Designing a nanobody against the ribonuclease P protein component

The target is the ribonuclease P protein component of Buchnera aphidicola: MNKNYFFSKKLRLLNYVDINKVYKNHSFFRIKAFQMIILSRLSYLEYPRLCINISKKYIKLSCDRNRIKRLVRESFRKLQYDLIKMDYIILFTSNISNISNIILNRNLGNLWNYYVFPNY

The starting nanobody, numbered sequentially along its chain, is: EVQLVESGGGLVQPGGSLRLSCTASGMDGRILLMGWYRQAPGNQRELAATIFLGIVTNYADSVKGRFTISRDKNTVYLQMNSLKPEDTAVYYCHLVLARRGEALEDYWGQGTQVTVSS

Here is the predicted structure of the unmutated complex.
Amino acid sequence: MNKNYFFSKKLRLLNYVDINKVYKNHSFFRIKAFQMIILSRLSYLEYPRLCINISKKYIKLSCDRNRIKRLVRESFRKLQYDLIKMDYIILFTSNISNISNIILNRNLGNLWNYYVFPNY
Amino acid sequence: EVQLVESGGGLVQPGGSLRLSCTASGMDGRILLMGWYRQAPGNQRELAATIFLGIVTNYADSVKGRFTISRDKNTVYLQMNSLKPEDTAVYYCHLVLARRGEALEDYWGQGTQVTVSS
């Protein structure tokens, strides 16, 4: 009952130095699936952090980028206590703006599953 | 308590092979990463190889193509082929453990000596 599932400020990977550290070491902790890539880095914090990098090169309309960002944040915040406590950057390797919310949510769940604790 | 037991080091001639192993015990969390670092005299400890979640491997450029890391349950192996004198070092097992609700924690083995010399 004391847990909240808000996408609070502490869960946001914003510091440029820390973001660059994830990019520099992404080859150790890269998972690629569903036209998305998760880069991850050991942070040793007591909570996970997320940075979402959506290139205008692939997803040109701002409304589509905002929709995708919302879905990513929603999937992340709901899993925040089950995810391994790392720094994460999510990238998109193609235009996925035509993918429905249902399919995108399913794909995000499957992608995050590499980084969640098993339930038993 | 978490313990790492290393084995497989020794003296070998150039061009030879060795297989290091490291068994983790006493874990109360998920093994996120296992790997091997090495330290030659007068140098800083450097990465040799890692295996993340049992599936994603990574190698230092100096060992790529010659060393192979693998993991079976709680044991990580480093197959070292075509050994060179510059591979001479103490090799340390590295474990990163993930516990629900806690920050990640590192554990290190005591090290095993690998000497490549004629």

Every structure and binding verdict here is a prediction from a modeled interface, not a measurement.

Does F52L/D106E cost the starting nanobody any predicted binding? F52, in CDR2, rests against target F29, M86 and Y115, while D106, in CDR3, touches and hydrogen-bonds to target Y44.

Result: Yes, predicted binding is lost, so the start remains the incumbent, the best design so far. E106 keeps both interactions, but L52 reaches only F29, and binder R30 loses a hydrogen bond. Reduced nonpolar contact may be responsible, though neither substitution is tested alone.

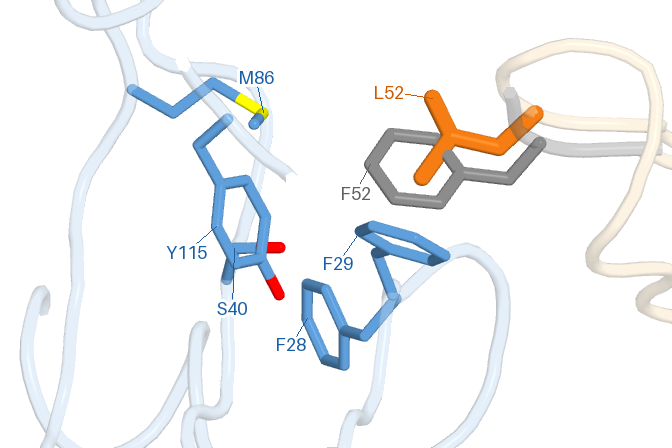
F52L beside target F29, M86 and Y115, with the old side chain gray, the new one orange and target residues blue. Dashes in these pictures mark polar contacts in a single prediction; the text follows the consensus of the predictions, so the two can differ.

Is it true that R30W/D106E would leave predicted binding unaffected? Binder R30, in CDR1, touches target F117 and hydrogen-bonds to the backbone of V116; D106 engages target Y44.

Result: Yes, essentially unaffected in the model, and the incumbent stays. W30 spreads over target I84, F117 and P118, and E106 keeps only its hydrogen bond. The broad ring may offset the backbone hydrogen bonds lost at binder positions 30 and 100.

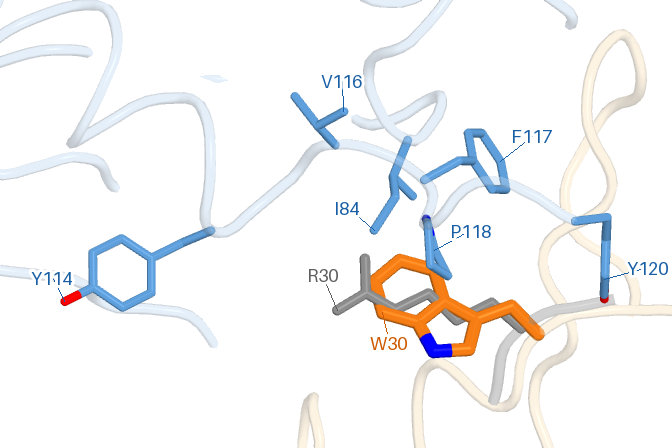
R30W near target I84, V116, F117 and P118.

How would you summarise the predicted binding consequence of L33G/V96D? L33, in CDR1, contacts target F29, and V96, in CDR3, contacts target L42.

Result: Greatly reduced predicted binding. The variant cannot be placed reliably, so its contacts are unknown. Glycine removes a nonpolar side chain and aspartate puts a charge beside a leucine, either of which could spoil the fit.

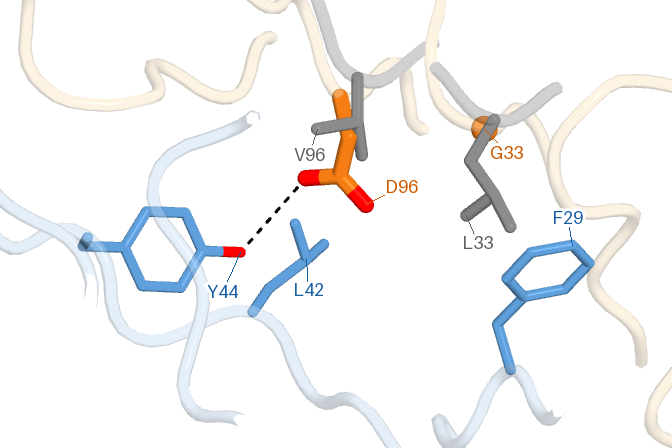
V96D and L33G with target F29, L42 and Y44.

Does F52L/R99Y cost us anything in modeled binding? F52 meets target F29, M86 and Y115, whereas R99, in CDR3, only grazes target F117.

Result: Yes, much predicted binding is lost, and the pose is uncertain. Both F52L variants so far fall short, but their other substitutions differ, so leucine cannot take the blame alone.

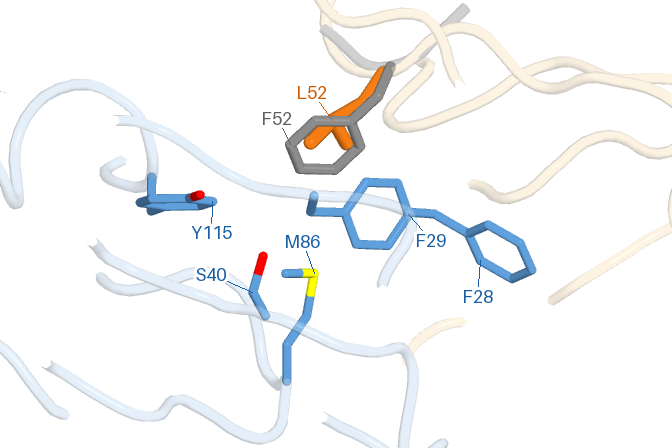
F52L among target F29, S40, M86 and Y115.

Would R30N/F52Y leave predicted binding unaffected? Binder R30 engages target F117 and the V116 backbone, and F52 occupies the patch around target F29.

Result: No, binding is predicted to drop, with no dependable pose. Asparagine may be too short to replace arginine, and tyrosine's hydroxyl may sit poorly in nonpolar surroundings.

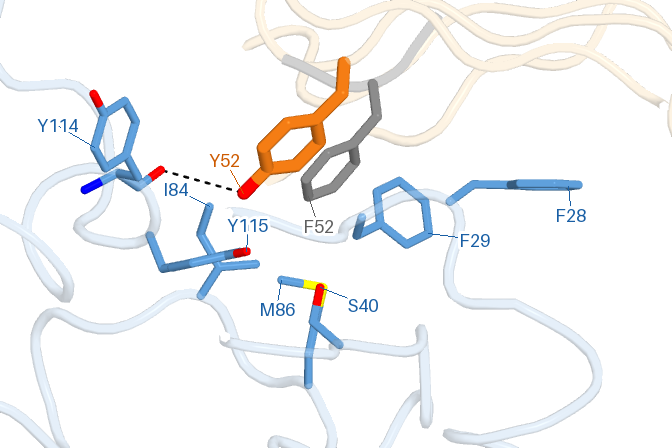
F52Y near target F29, M86, Y114 and Y115.

What is the predicted binding consequence of L32F/L53M? L32, in CDR1, lies against target I84 and M86, while L53, in CDR2, brushes target Y114.

Result: Sharply reduced predicted binding, without a trustworthy placement. Both substitutions stay hydrophobic, so shape may be the problem, perhaps a ring too bulky for position 32.

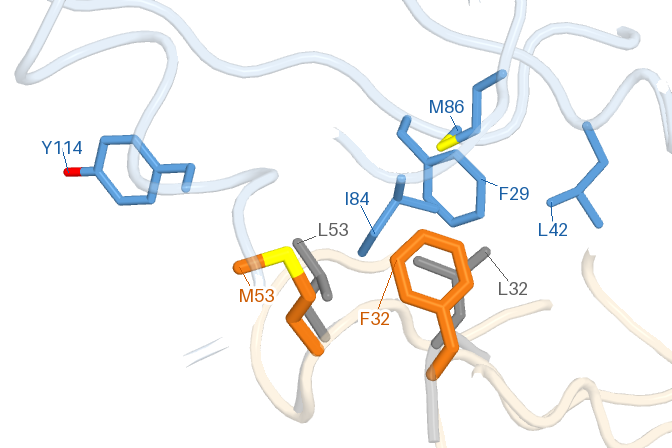
L32F and L53M with target I84, M86 and Y114.

Is there a predicted binding cost to L32K/V96Q? L32 contacts target I84 and M86, and V96 contacts target L42.

Result: Yes, a large predicted loss, and the model settles on no clear pose. Charged lysine and polar glutamine probably shed water here without finding partners to repay that cost.

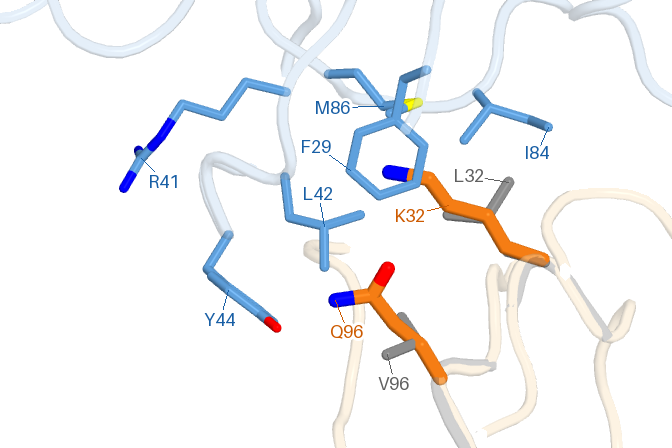
L32K and V96Q, laid onto the earlier design's pose, near target L42, I84 and M86.

Is it true that A98Y/E102Y would leave modeled binding unchanged? In CDR3, A98 nestles against target I84 and F117, and E102 skims target K85.

Result: No, predicted binding falls steeply, and the placement is unreliable. A tyrosine may not fit where alanine's methyl already reaches two target residues, though the substitutions are not separated.

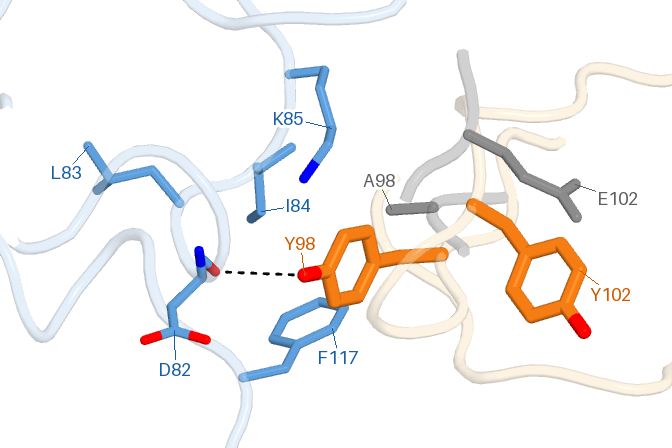
A98Y and E102Y near target I84, K85 and F117.

How would you sum up the predicted effect of F52Y/R100K? F52 contacts target F29, M86 and Y115. R100, in CDR3, forms a salt bridge with target D82, leans on F117 and hydrogen-bonds to the P118 backbone.

Result: Reduced predicted binding, with the pose in doubt. Lysine keeps the charge but lacks arginine's flat, branched tip, which can serve several partners. Tyrosine at 52 could also contribute.

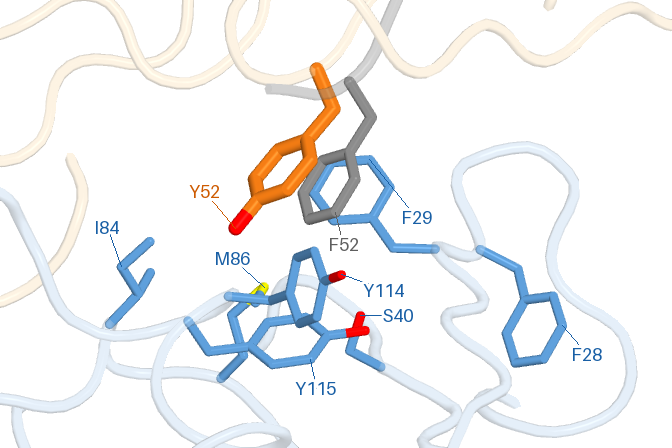
F52Y with target F28, F29, M86 and Y115.

Does V56K/L104E cost us any predicted binding? V56, in CDR2, lightly touches target S27, F28, R30 and I31, while L104, in CDR3, sits against target L42 and Y44.

Result: Yes, a great deal is lost in the model, which offers no credible pose. Glutamate likely suits L104's nonpolar neighbors poorly, and lysine might be repelled by target R30.

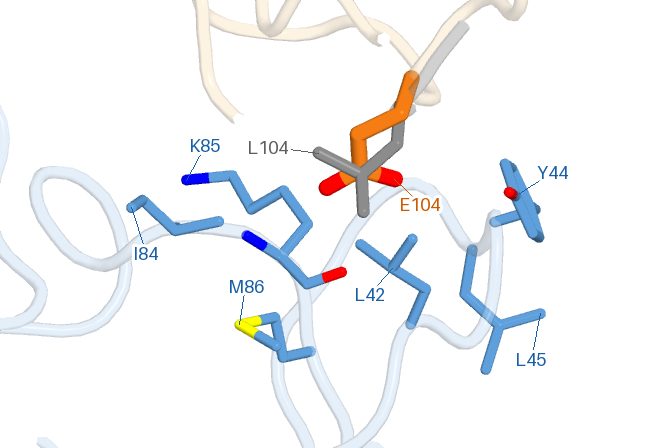
L104E near target L42, Y44 and M86.

Would R99H/R100H leave binding unaffected in the model? R99 has only a glancing contact with target F117, while R100 engages target D82, F117 and P118.

Result: No, predicted binding drops sharply, and the contacts cannot be read with confidence. Histidine is shorter and mostly uncharged, so it probably cannot maintain the salt bridge.

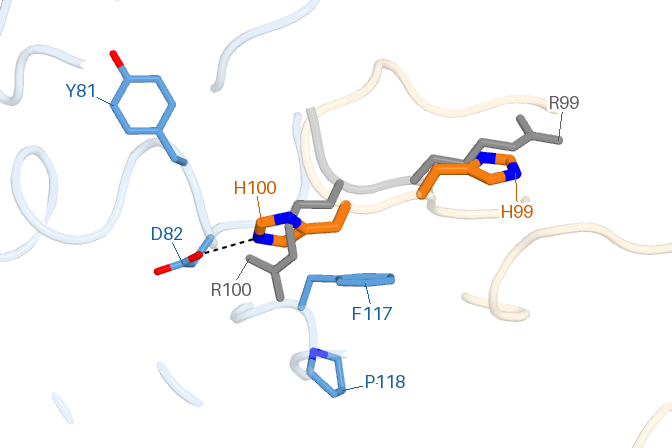
R100H and R99H near target D82, F117 and P118.

What does L32F/L33K mean for predicted binding? L32 meets target I84 and M86, and L33 meets target F29.

Result: Greatly reduced predicted binding, with no secure placement. Every variant at either position has fared badly, suggesting that this stretch of CDR1 needs both leucine's size and its nonpolar character.

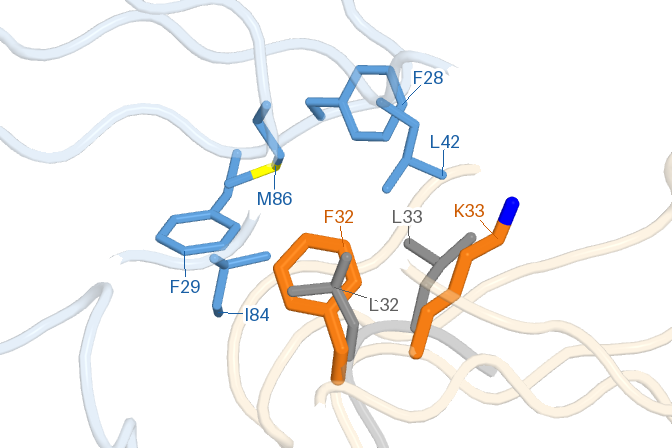
L32F and L33K with target F29, I84 and M86.

Does R100P/L104F cost anything in computed binding? R100 ties target D82, F117 and P118 to CDR3, and L104 contacts target L42 and Y44.

Result: Yes, the predicted loss is large and the pose unresolved. Proline cannot supply arginine's salt bridge and constrains the backbone, while phenylalanine may crowd position 104.

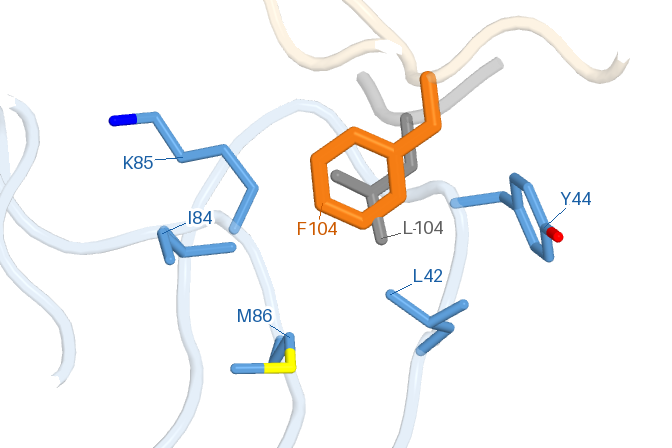
L104F beside target L42, Y44 and M86.

Is it true that F52G/D106S would leave predicted binding as it is? F52 covers target F29, M86 and Y115, and D106 hydrogen-bonds to target Y44.

Result: No, modeled binding drops, and no convincing pose emerges. Glycine would leave the nonpolar patch unfilled, and serine may be too short to reach Y44.

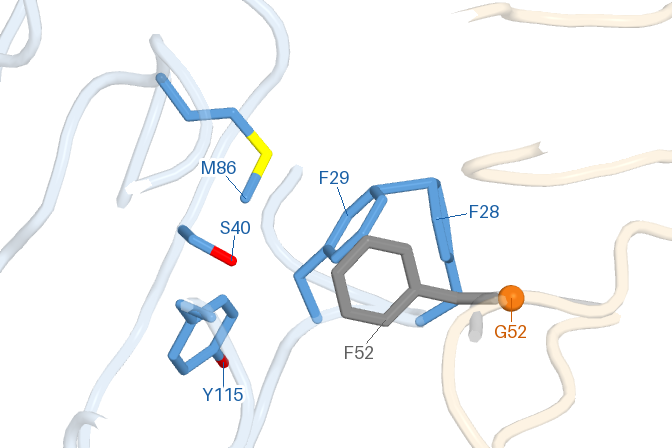
F52G near target F29, M86 and Y115.

How would you summarise the predicted consequence of N58L/E102Y? N58, in CDR2, touches target F28 and hydrogen-bonds to the S27 backbone, while E102 grazes target K85.

Result: Enhanced predicted binding, and this variant becomes the incumbent. L58 gives up the hydrogen bond and lies against target H26 and F29, and binder L33 picks up target L42, although binder R30 and L47 each lose a contact. Y102 still only skims K85. Better nonpolar cover of F29 is a plausible reason, but neither substitution is isolated. Since E102Y is tolerated here, A98Y looks the likelier cause of that earlier variant's loss.

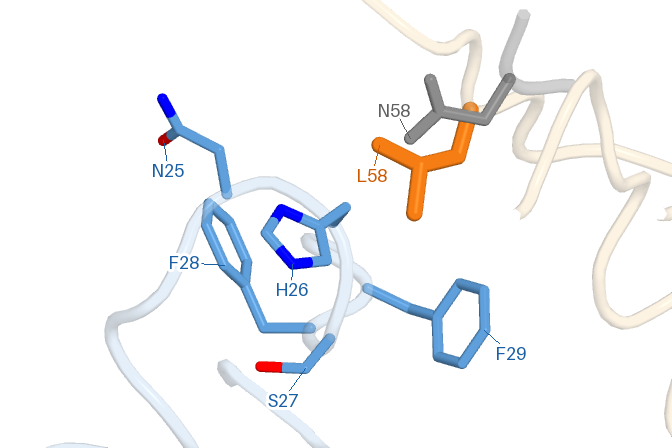
N58L beside target H26, S27, F28 and F29.

Does Y102L/L104M cost the new incumbent any predicted binding? Y102 brushes target K85, and L104 rests on target L42 and Y44.

Result: Yes, much predicted binding is lost. L102 remains marginal, and M104 keeps both neighbors and adds target M86. Binder R30 regains target F117, but L58 loses target H26 and A103 loses target Y44. These modest shifts do not explain so large a fall.

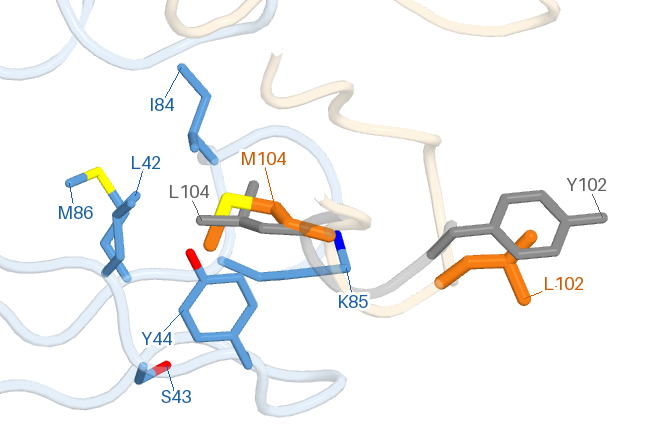
L104M and Y102L with target L42, Y44, K85 and M86.

Would F52V/R100I leave predicted binding unaffected? F52 still contacts target F29, M86 and Y115, and R100 still engages target D82, F117 and P118.

Result: No, modeled binding falls heavily, leaving the placement uncertain. Isoleucine cannot form a salt bridge, and valine may be too short to span the patch at 52.

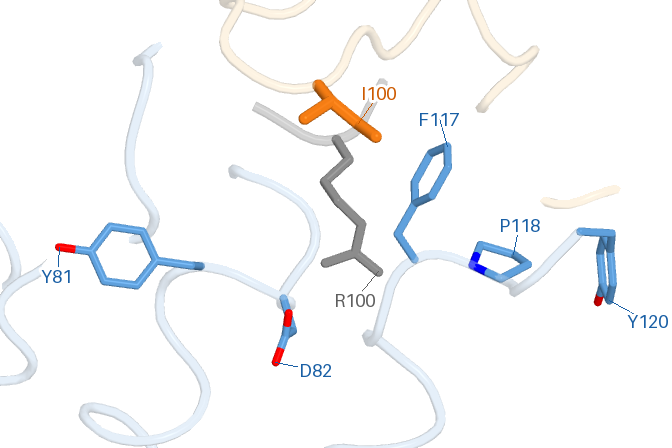
R100I near target D82, F117 and P118.

What is the predicted binding consequence of F52L/A103P? F52 lies against target F29, M86 and Y115, and A103, in CDR3, touches target Y44.

Result: Enhanced predicted binding, making this variant the incumbent. L52 retains target F29 and Y115, P103 contacts target L45 and E46, and binder V96 gains contact with target L42. Proline may hold CDR3 in a shape that suits this target loop. F52L appeared in two earlier losses, so its value may depend on its surroundings, or A103P may outweigh a cost.

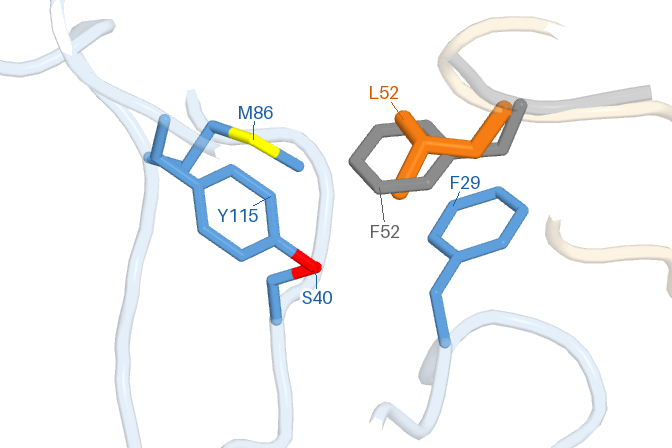
F52L with target F29, S40, M86 and Y115.

The best design overall carries F52L/N58L/E102Y/A103P and is predicted to bind far better than the start, with a moderately confident interface. Its sequence is: EVQLVESGGGLVQPGGSLRLSCTASGMDGRILLMGWYRQAPGNQRELAATILLGIVTLYADSVKGRFTISRDKNTVYLQMNSLKPEDTAVYYCHLVLARRGYPLEDYWGQGTQVTVSS

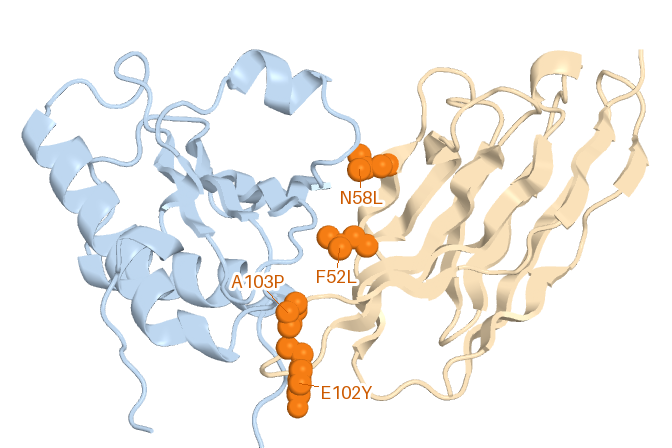
The whole final complex, with the target pale blue, the binder pale orange and side chains that differ from the start as orange spheres.

What does this target want from a binder? The predictions favor medium-sized nonpolar side chains across a largely hydrophobic face. Binder L33, L52, V56 and L58 gather around F29 on a target strand, while L53 and I55 meet Y114 on a target helix. Binder L32 and the small A98 cover target I84, and V96, P103 and L104 follow the target loop from L42 to E46. Position 52 accepts phenylalanine or, in the right company, leucine.

The predictions also favor keeping a few polar anchors: arginine at 100 for target D82 and the P118 backbone, and an acidic side chain at 106 for target Y44. Binder position 30 seems more forgiving, accommodating arginine or tryptophan beside the target's C-terminal loop.

They disfavor charged or polar side chains at 32, 33, 96 and 104, aromatic rings at 32, 98 and 104, and glycine at 33 or 52. Tyrosine or valine at 52, and every replacement tried for R100 or L104, also accompany predicted losses. Because all substitutions come in pairs, each of these preferences is an inference.